The target was the outer-membrane lipoprotein carrier protein of Halorhodospira halophila: GQLQALEDYYRDVETVQGVFNQFTLDDRGQVIEESSGDFAIHRPDRFHWSYAGPFSQEIIADGERLWVYDVELDQVTVRDQRAVLGSAPAQLLSGDYADLEELFELAETEDYVRLTPRDGGEAFDEARLGMRDGHPSALEIDDALGQVTRVELDEVRLNDAVDEERFRFEPPEGVDVYEADPDEGIR

The starting design was a 64-residue minibinder: MEKIYVHINTLAYRVKDEDGEKIRYRIKLFFKDEDGKFLGAPQFDNLSEDEAKELIKEYSKYRR

Here is the predicted structure of the unmutated complex.
């Protein structure tokens, strides 16, 4: 079933590469944004999430820091990866199964595994993770702000060689780099 | 009339202070016109949940 497939994924899969389509739904269920791109994950905690459009952004987790490169701004933001909450799809998919069980109640349905935070310290109310062909294929996140993010993965390759440079970020020359701290002020 | 499109980028993060841990939000609004010309990207940080909801509600009609 879906839960066994999820357990097998975390046990057996170290790298994932593919493309994605992402949709944001409002509280009435209407699609209000669409985006797409490609991704790579090297578990644990390393990922590259590349948004191709309509607004370009590169999100790289190197296992210690999360880098966000906003291409149109020529601007980079960096922060401690451990401070970022799991409402980001890549963060949920790149983690450790033991951490998932510790933080979330997992409930199997015919079509997906439902993740419910065990306490109120998370930035989402529920996530629904559908498994197909030994990997995550769809993820929906009901965030605490009343929005639903749906991500669909395609062209998925498991355990193929990855370019490890994808998980390191060196800011382009001349780009502004802002290091966020835990008590960020208003900018 | 020129049409404006927005992408709303949201990040939730933990903040530790003297009173314990709390959740805060960063929202970045990316604006472009119909031709894809970048118009600006104001950022709002250290937002509460209610403040983040209000900002998203205000700009949602421009999302694509």
């Amino acid at each position: 079933g879906q839960l066994q497939a999820l357990e097998d994924y975390y046990r057996d899969v170290e790298t994932v590469q593919g493309v994605f389509n992402q949709f944001t739904l409002d509280d009435r269920g209407q699609v209000i944004e669409e985006s797409s791109g490609d991704f790579a994950i090297h578990r644990p905690d390393r990922f590259h999430w590349s948004y191709a459009g309509p607004f370009s952004q590169e999100i790289i987790a190197d296992g210690e820091r999360l880098w966000v490169y906003d291409v149109e701004l020529d601007q980079v933001t960096v922060r401690d990866q451990r401070a970022v909450l799991g409402s980001a799809p890549a963060q949920l998919l790149s983690g450790d199964y033991a951490d998932l069980e510790e933080l979330f109640e997992l409930a199997e349905t015919e079509d997906y595994v439902r993740l419910t935070p065990r306490d109120g310290g998370e930035a989402f109310d529920e996530a629904r993770l559908g498994m197909r062909d030994g990997h995550p294929s769809a993820l929906e996140i009901d965030d605490a702000l009343g929005q639903v993010t749906r991500v669909e993965l395609d062209e998925v390759r498991l355990n193929d060689a990855v370019d490890e440079e994808r998980f390191r970020f060196e800011p382009p020359e001349g780009v502004d780099v802002y290091e966020a701290d835990p008590d960020e002020g208003i900018r | 009339m020129e049409k404006i499109y927005v992408h709303i980028n949201t990040l939730a993060y933990r903040v530790k202070d003297e009173d314990g841990e709390k959740i805060r939000y960063r929202i970045k609004l990316f604006f472009k016109d119909e031709d894809g010309k970048f118009l600006g990207a104001p950022q709002f940080d250290n937002l509460s949940e209610d403040e983040a909801k209000e900002l998203i509600k205000e700009y949602s009609k421009y999302r694509r």

The binder's first strand paired with the backbone of target Ala83 and Leu85, and its helix rested on target Leu145. The target also offered a hydrophobic patch at Phe55 and Leu73, and charges at Glu33, Asp70 and Arg79. Every structure and outcome here was computed, and none was measured. Each variant was made from the incumbent, the best design so far. Mutated residues always belong to the binder, and the partners they touched belong to the target.

The first variant was p.His7Asn/p.Arg63Ser. His7, on the first strand, had touched Glu33 and Phe55, while Arg63, near the C-terminus, had formed a salt bridge with Glu33 and a hydrogen bond with Gln147. Affinity was estimated to be probably lower than the incumbent's. Both new side chains hydrogen-bonded to the target backbone, but neither could balance the charge of Glu33, a plausible cost.

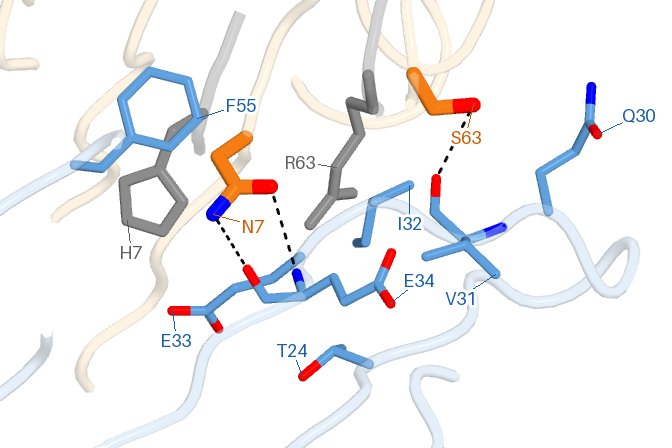
The p.His7Asn/p.Arg63Ser mutations near target Ile32, Glu33 and Phe55, with old side chains gray, new ones orange and target residues blue. The close-ups each come from a single predicted structure, whose polar contacts are dashed; a bond that most other predictions lack is treated as absent in the text.

In p.His7Arg/p.Phe38Leu/p.Gln43Phe/p.Asn46Tyr, His7 changed along with Phe38, a loop residue lying against Glu72 and Leu73, and two residues that only grazed the target. The computed verdict was beneficial, and this variant became the incumbent. Arg7 lay against Glu33 and Phe55, Leu38 kept Leu73, Phe43 had no steady partner, and Tyr46 hydrogen-bonded to the Asp181 backbone. Positive charge beside Glu33 may have helped, although no mutation was tested alone.

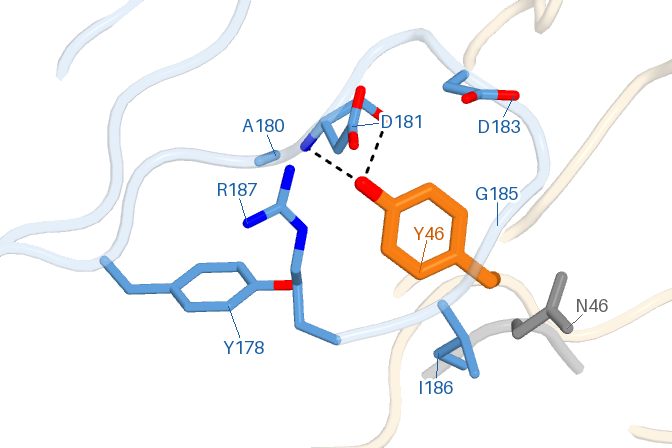
The p.Asn46Tyr mutation near target Tyr178 and Asp181.

Next, p.Leu11Thr/p.Ile23His/p.Leu38Phe altered residues that had touched Arg79, Leu85 and Leu73, respectively. It was predicted to make little difference to binding and was not kept. Thr11 lost Arg79, while His23 and Phe38 still reached Leu85 and Leu73, suggesting some tolerance at these positions.

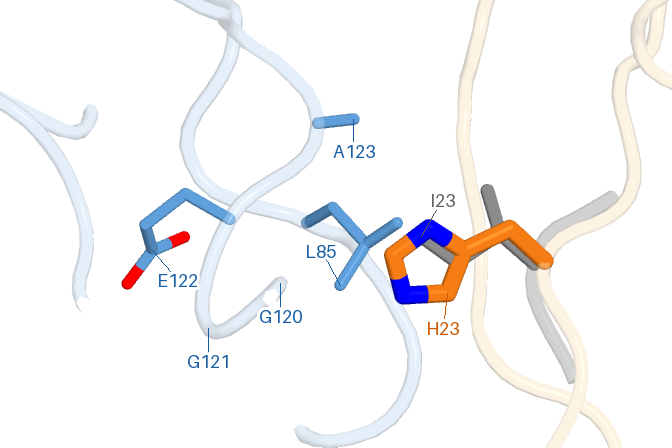
The p.Ile23His mutation near target Leu85 and Gly121.

The p.Arg7Phe/p.Asp45Leu/p.Tyr46Leu variant replaced the arginine beside Glu33 and two loop residues: Asp45, salt-bridged to Arg79, and Tyr46, bonded to Asp181. Versus the incumbent, it was predicted to be by far the weaker binder. The binder shifted, Phe7 met Gln147, and neither leucine gained a firm hold. Hydrophobic side chains presumably served these charged partners poorly.

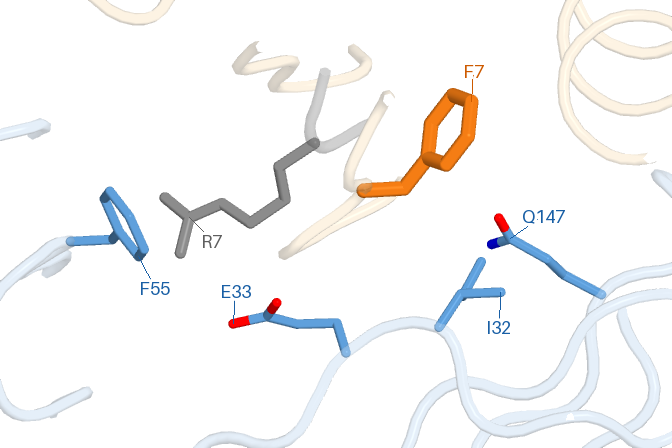
The p.Arg7Phe mutation with target Glu33, Phe55 and Gln147.

In p.Arg7Lys/p.Tyr13Gln, Arg7 changed together with Tyr13, which had rested on Arg79 and Ala83 from the same strand. In a word, the prediction was worse. Lys7 still touched Glu33 and Phe55, but Gln13 hardly reached the target, and binder Asp45 lost its salt bridge. A looser hold on target Arg79 was one possible cause.

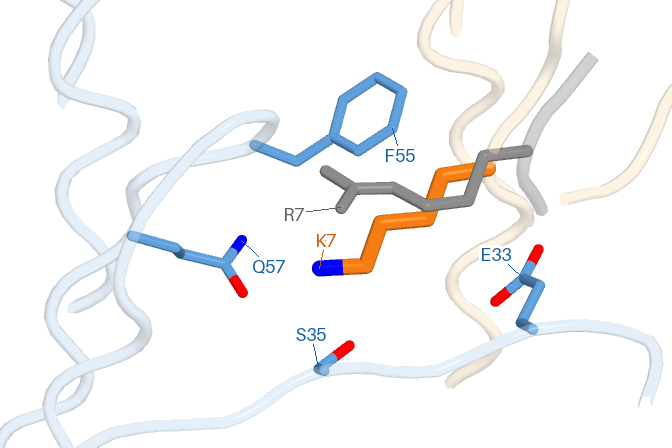
The p.Arg7Lys mutation near target Glu33 and Phe55.

The next variant was p.Val6Arg/p.Arg14Thr/p.Lys16Met/p.Tyr46Phe. Val6 and Lys16 had been peripheral, and Tyr46 had touched Asp181. Arg14 had paired with the Ala83 backbone, leaned on Leu85, hydrogen-bonded to Gly121 and formed a salt bridge with Glu122. Estimated affinity was far below the incumbent's. The binder could not be placed reliably, so the loss of Arg14 was only a suspected cause.

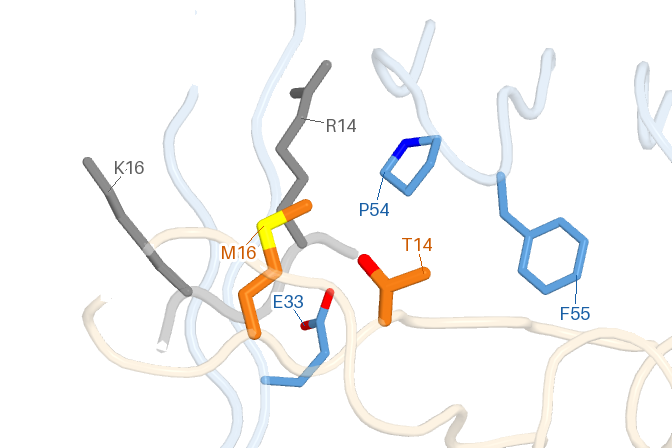
The p.Arg14Thr/p.Lys16Met mutations with target Glu33, Pro54 and Phe55, the old binder overlaid on the new pose.

In p.Ile8Tyr/p.Tyr13Glu/p.Lys22Tyr, the old Ile8 had bonded to Glu33 through its backbone, Tyr13 had touched Arg79 and Ala83, and Lys22 had lacked a steady partner. The computed verdict was inconsequential, and the incumbent stayed. The pose shifted and neither new tyrosine engaged firmly, but Glu13 formed a salt bridge with Arg79. Charge pairing may have substituted for aromatic packing.

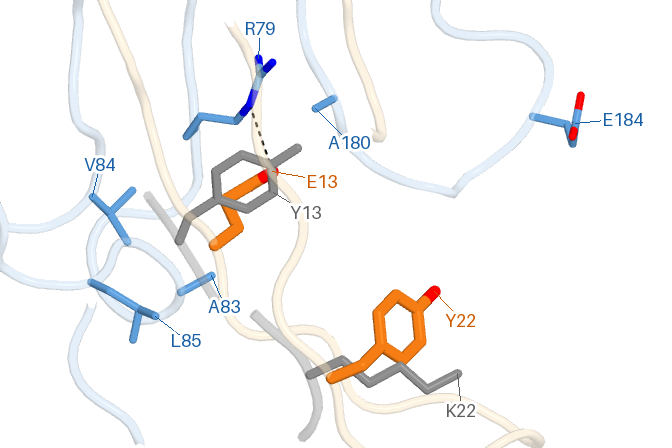
The p.Tyr13Glu/p.Lys22Tyr mutations with target Arg79, Ala83 and Leu85.

The p.Arg26Gln/p.Ala52Ile variant changed a second-strand arginine, bonded to Thr77 and close to target Arg79, and a helical alanine touching Leu145. It was expected to leave binding much the same and was set aside. Gln26 hydrogen-bonded to Arg79, and Ile52 kept Leu145. Relief of charge repulsion may have been offset by lost contacts, including that with Thr77.

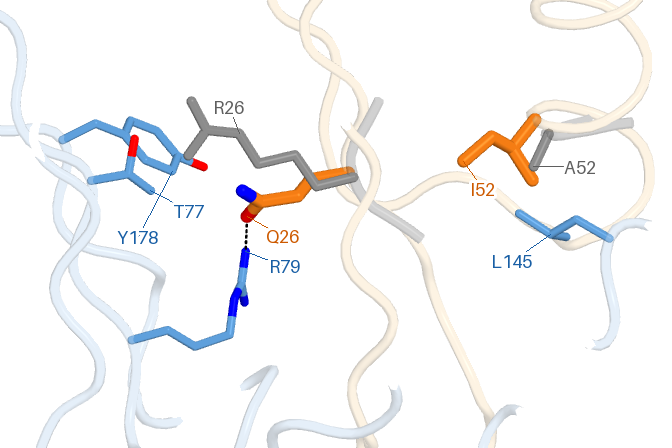
The p.Arg26Gln/p.Ala52Ile mutations with target Thr77, Arg79 and Leu145.

Then p.Val6His/p.Arg7Glu/p.Val15Lys/p.Asp45Met replaced two peripheral valines, the arginine beside Glu33 and the aspartate paired with Arg79. Against the incumbent, it was modelled as a much weaker binder. No dependable pose emerged, but placing an acid near Glu33 and removing one from Arg79 would plausibly spoil the charge match.

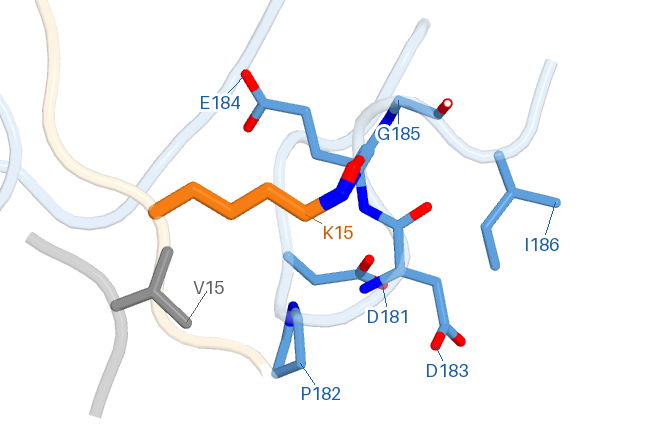
The p.Val15Lys mutation with target Pro182, Glu184 and Ile186.

The p.Leu38Phe/p.Tyr46Asp/p.Arg63Gln variant altered loop residues that had engaged Leu73, Asp181 and Glu33, respectively. Put briefly, predicted binding was worse. Phe38 touched Phe55 and Leu73, but Asp46 sat near the like charge of Glu184, and Gln63 offered Glu33 a hydrogen bond in place of a salt bridge. Either electrostatic change could have contributed.

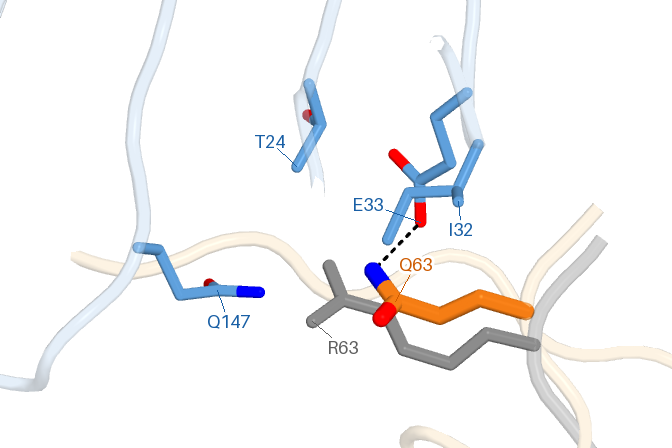
The p.Arg63Gln mutation near target Ile32, Glu33 and Gln147.

In p.Asn9Asp/p.Pro42Ala, the old Asn9 had brushed Gln57, and Pro42, on the third strand, had made no lasting contact. Affinity was estimated to be slightly higher, and the variant became the incumbent. Asp9 hydrogen-bonded to Gln57, while Ala42 remained unengaged. The gain could have come from that bond or from alanine suiting a strand better than proline does.

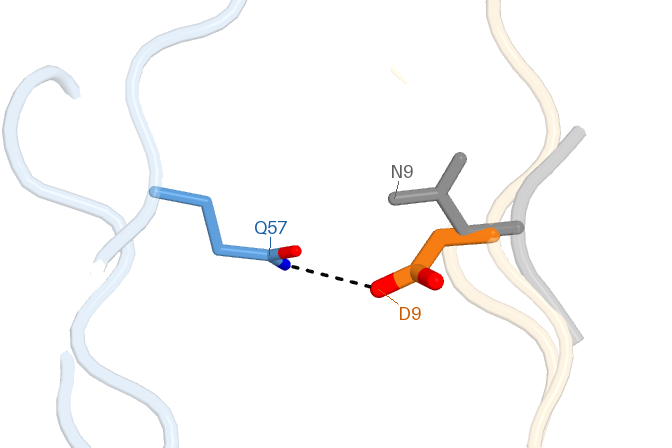
The p.Asn9Asp mutation near target Gln57.

The p.Asp9Asn/p.Arg26Ala/p.Lys32Gln variant followed. Asp9 had bonded to Gln57, Arg26 had by now only skimmed Thr77 and Arg79, and Lys32 had touched Phe55 and bonded to the Pro54 backbone. The computed verdict was beneficial, and all three mutations were carried forward. Asn9 and Ala26 made only glancing contacts, and Gln32 kept Phe55. These contacts did not explain the gain, though less positive charge near target Arg79 may have helped.

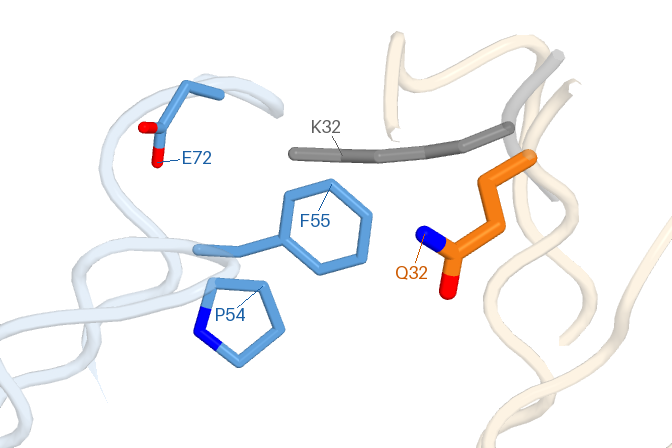
The p.Lys32Gln mutation near target Pro54, Phe55 and Glu72.

In p.Thr10Trp/p.Ile56Tyr, both old residues had touched Leu145, from the first strand and the helix respectively. The pair was predicted to impair binding. Trp10 added a hydrogen bond to Asp143 and Tyr56 one to Gln147, but binder Arg7 and Ile8 lost theirs to target Glu34 and Glu33. The larger rings may have nudged the first strand out of place.

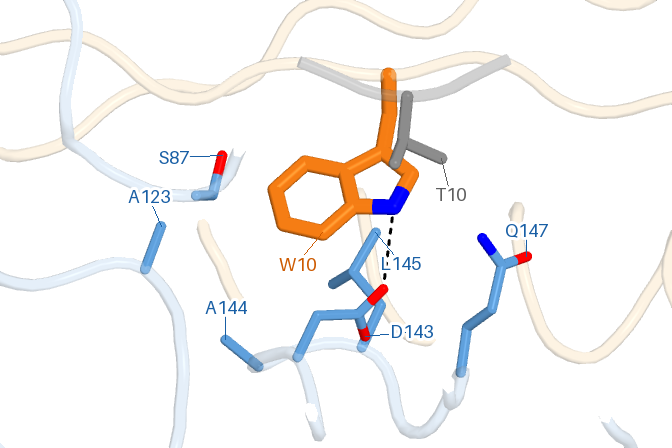
The p.Thr10Trp mutation near target Ala123, Asp143 and Leu145.

The p.Arg14Leu/p.Tyr25Leu/p.Ala52Pro/p.Ile56Leu variant changed the arginine at Ala83 and Leu85, plus three residues surrounding Leu145. Versus the incumbent, it was predicted to be a far weaker binder. Its placement was too uncertain to read contacts from. Proline may have disrupted the helix, and Leu14 could not supply arginine's side-chain hydrogen bonds.

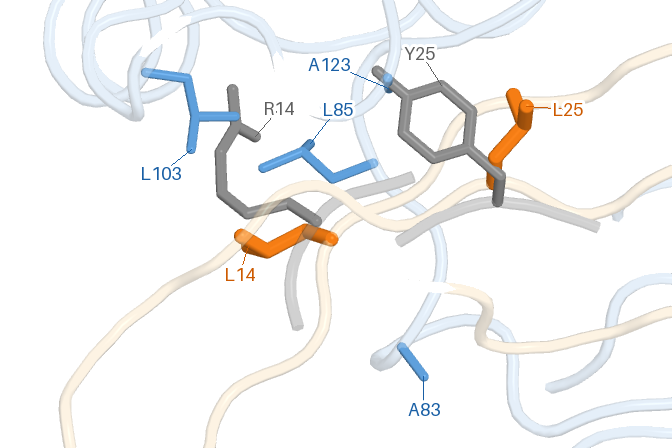
The p.Arg14Leu/p.Tyr25Leu mutations with target Ala83, Leu85 and Ala123, the old binder overlaid on the new pose.

The best design, predicted to be far better than the start, carried p.His7Arg/p.Arg26Ala/p.Lys32Gln/p.Phe38Leu/p.Pro42Ala/p.Gln43Phe/p.Asn46Tyr: MEKIYVRINTLAYRVKDEDGEKIRYAIKLFFQDEDGKLLGAAFFDYLSEDEAKELIKEYSKYRR

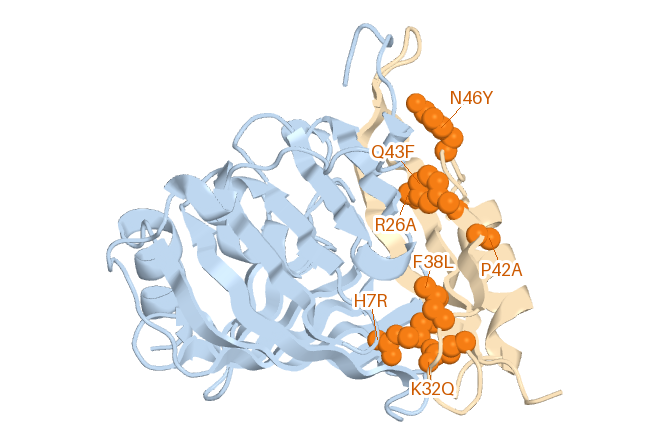
The final complex, with the target pale blue, the binder pale orange and side chains that differ from the start as orange spheres.

For this target, the predictions favored a strand pairing through binder positions 12 and 14 with target Leu85 and Ala83, supported by complementary charges. Binder Arg7 and Arg63 faced target Glu33, binder Asp45 met target Arg79, and binder Lys28 met target Asp70. Position 13 appeared to need a side chain able to engage Arg79, such as tyrosine or glutamate, and position 26 could be small and neutral. Binder Phe30 and Leu38 gave hydrophobic cover to target Phe55 and Leu73, while binder Thr10, Tyr25, Ala52 and Ile56 enclosed target Leu145.

The predictions disfavored variants that removed binder Arg14, Asp45 or Arg63, put acids at positions 7 or 46, placed proline in the helix, or crowded target Leu145 with larger rings. Because the mutations always came in groups, each single-position preference remained an inference.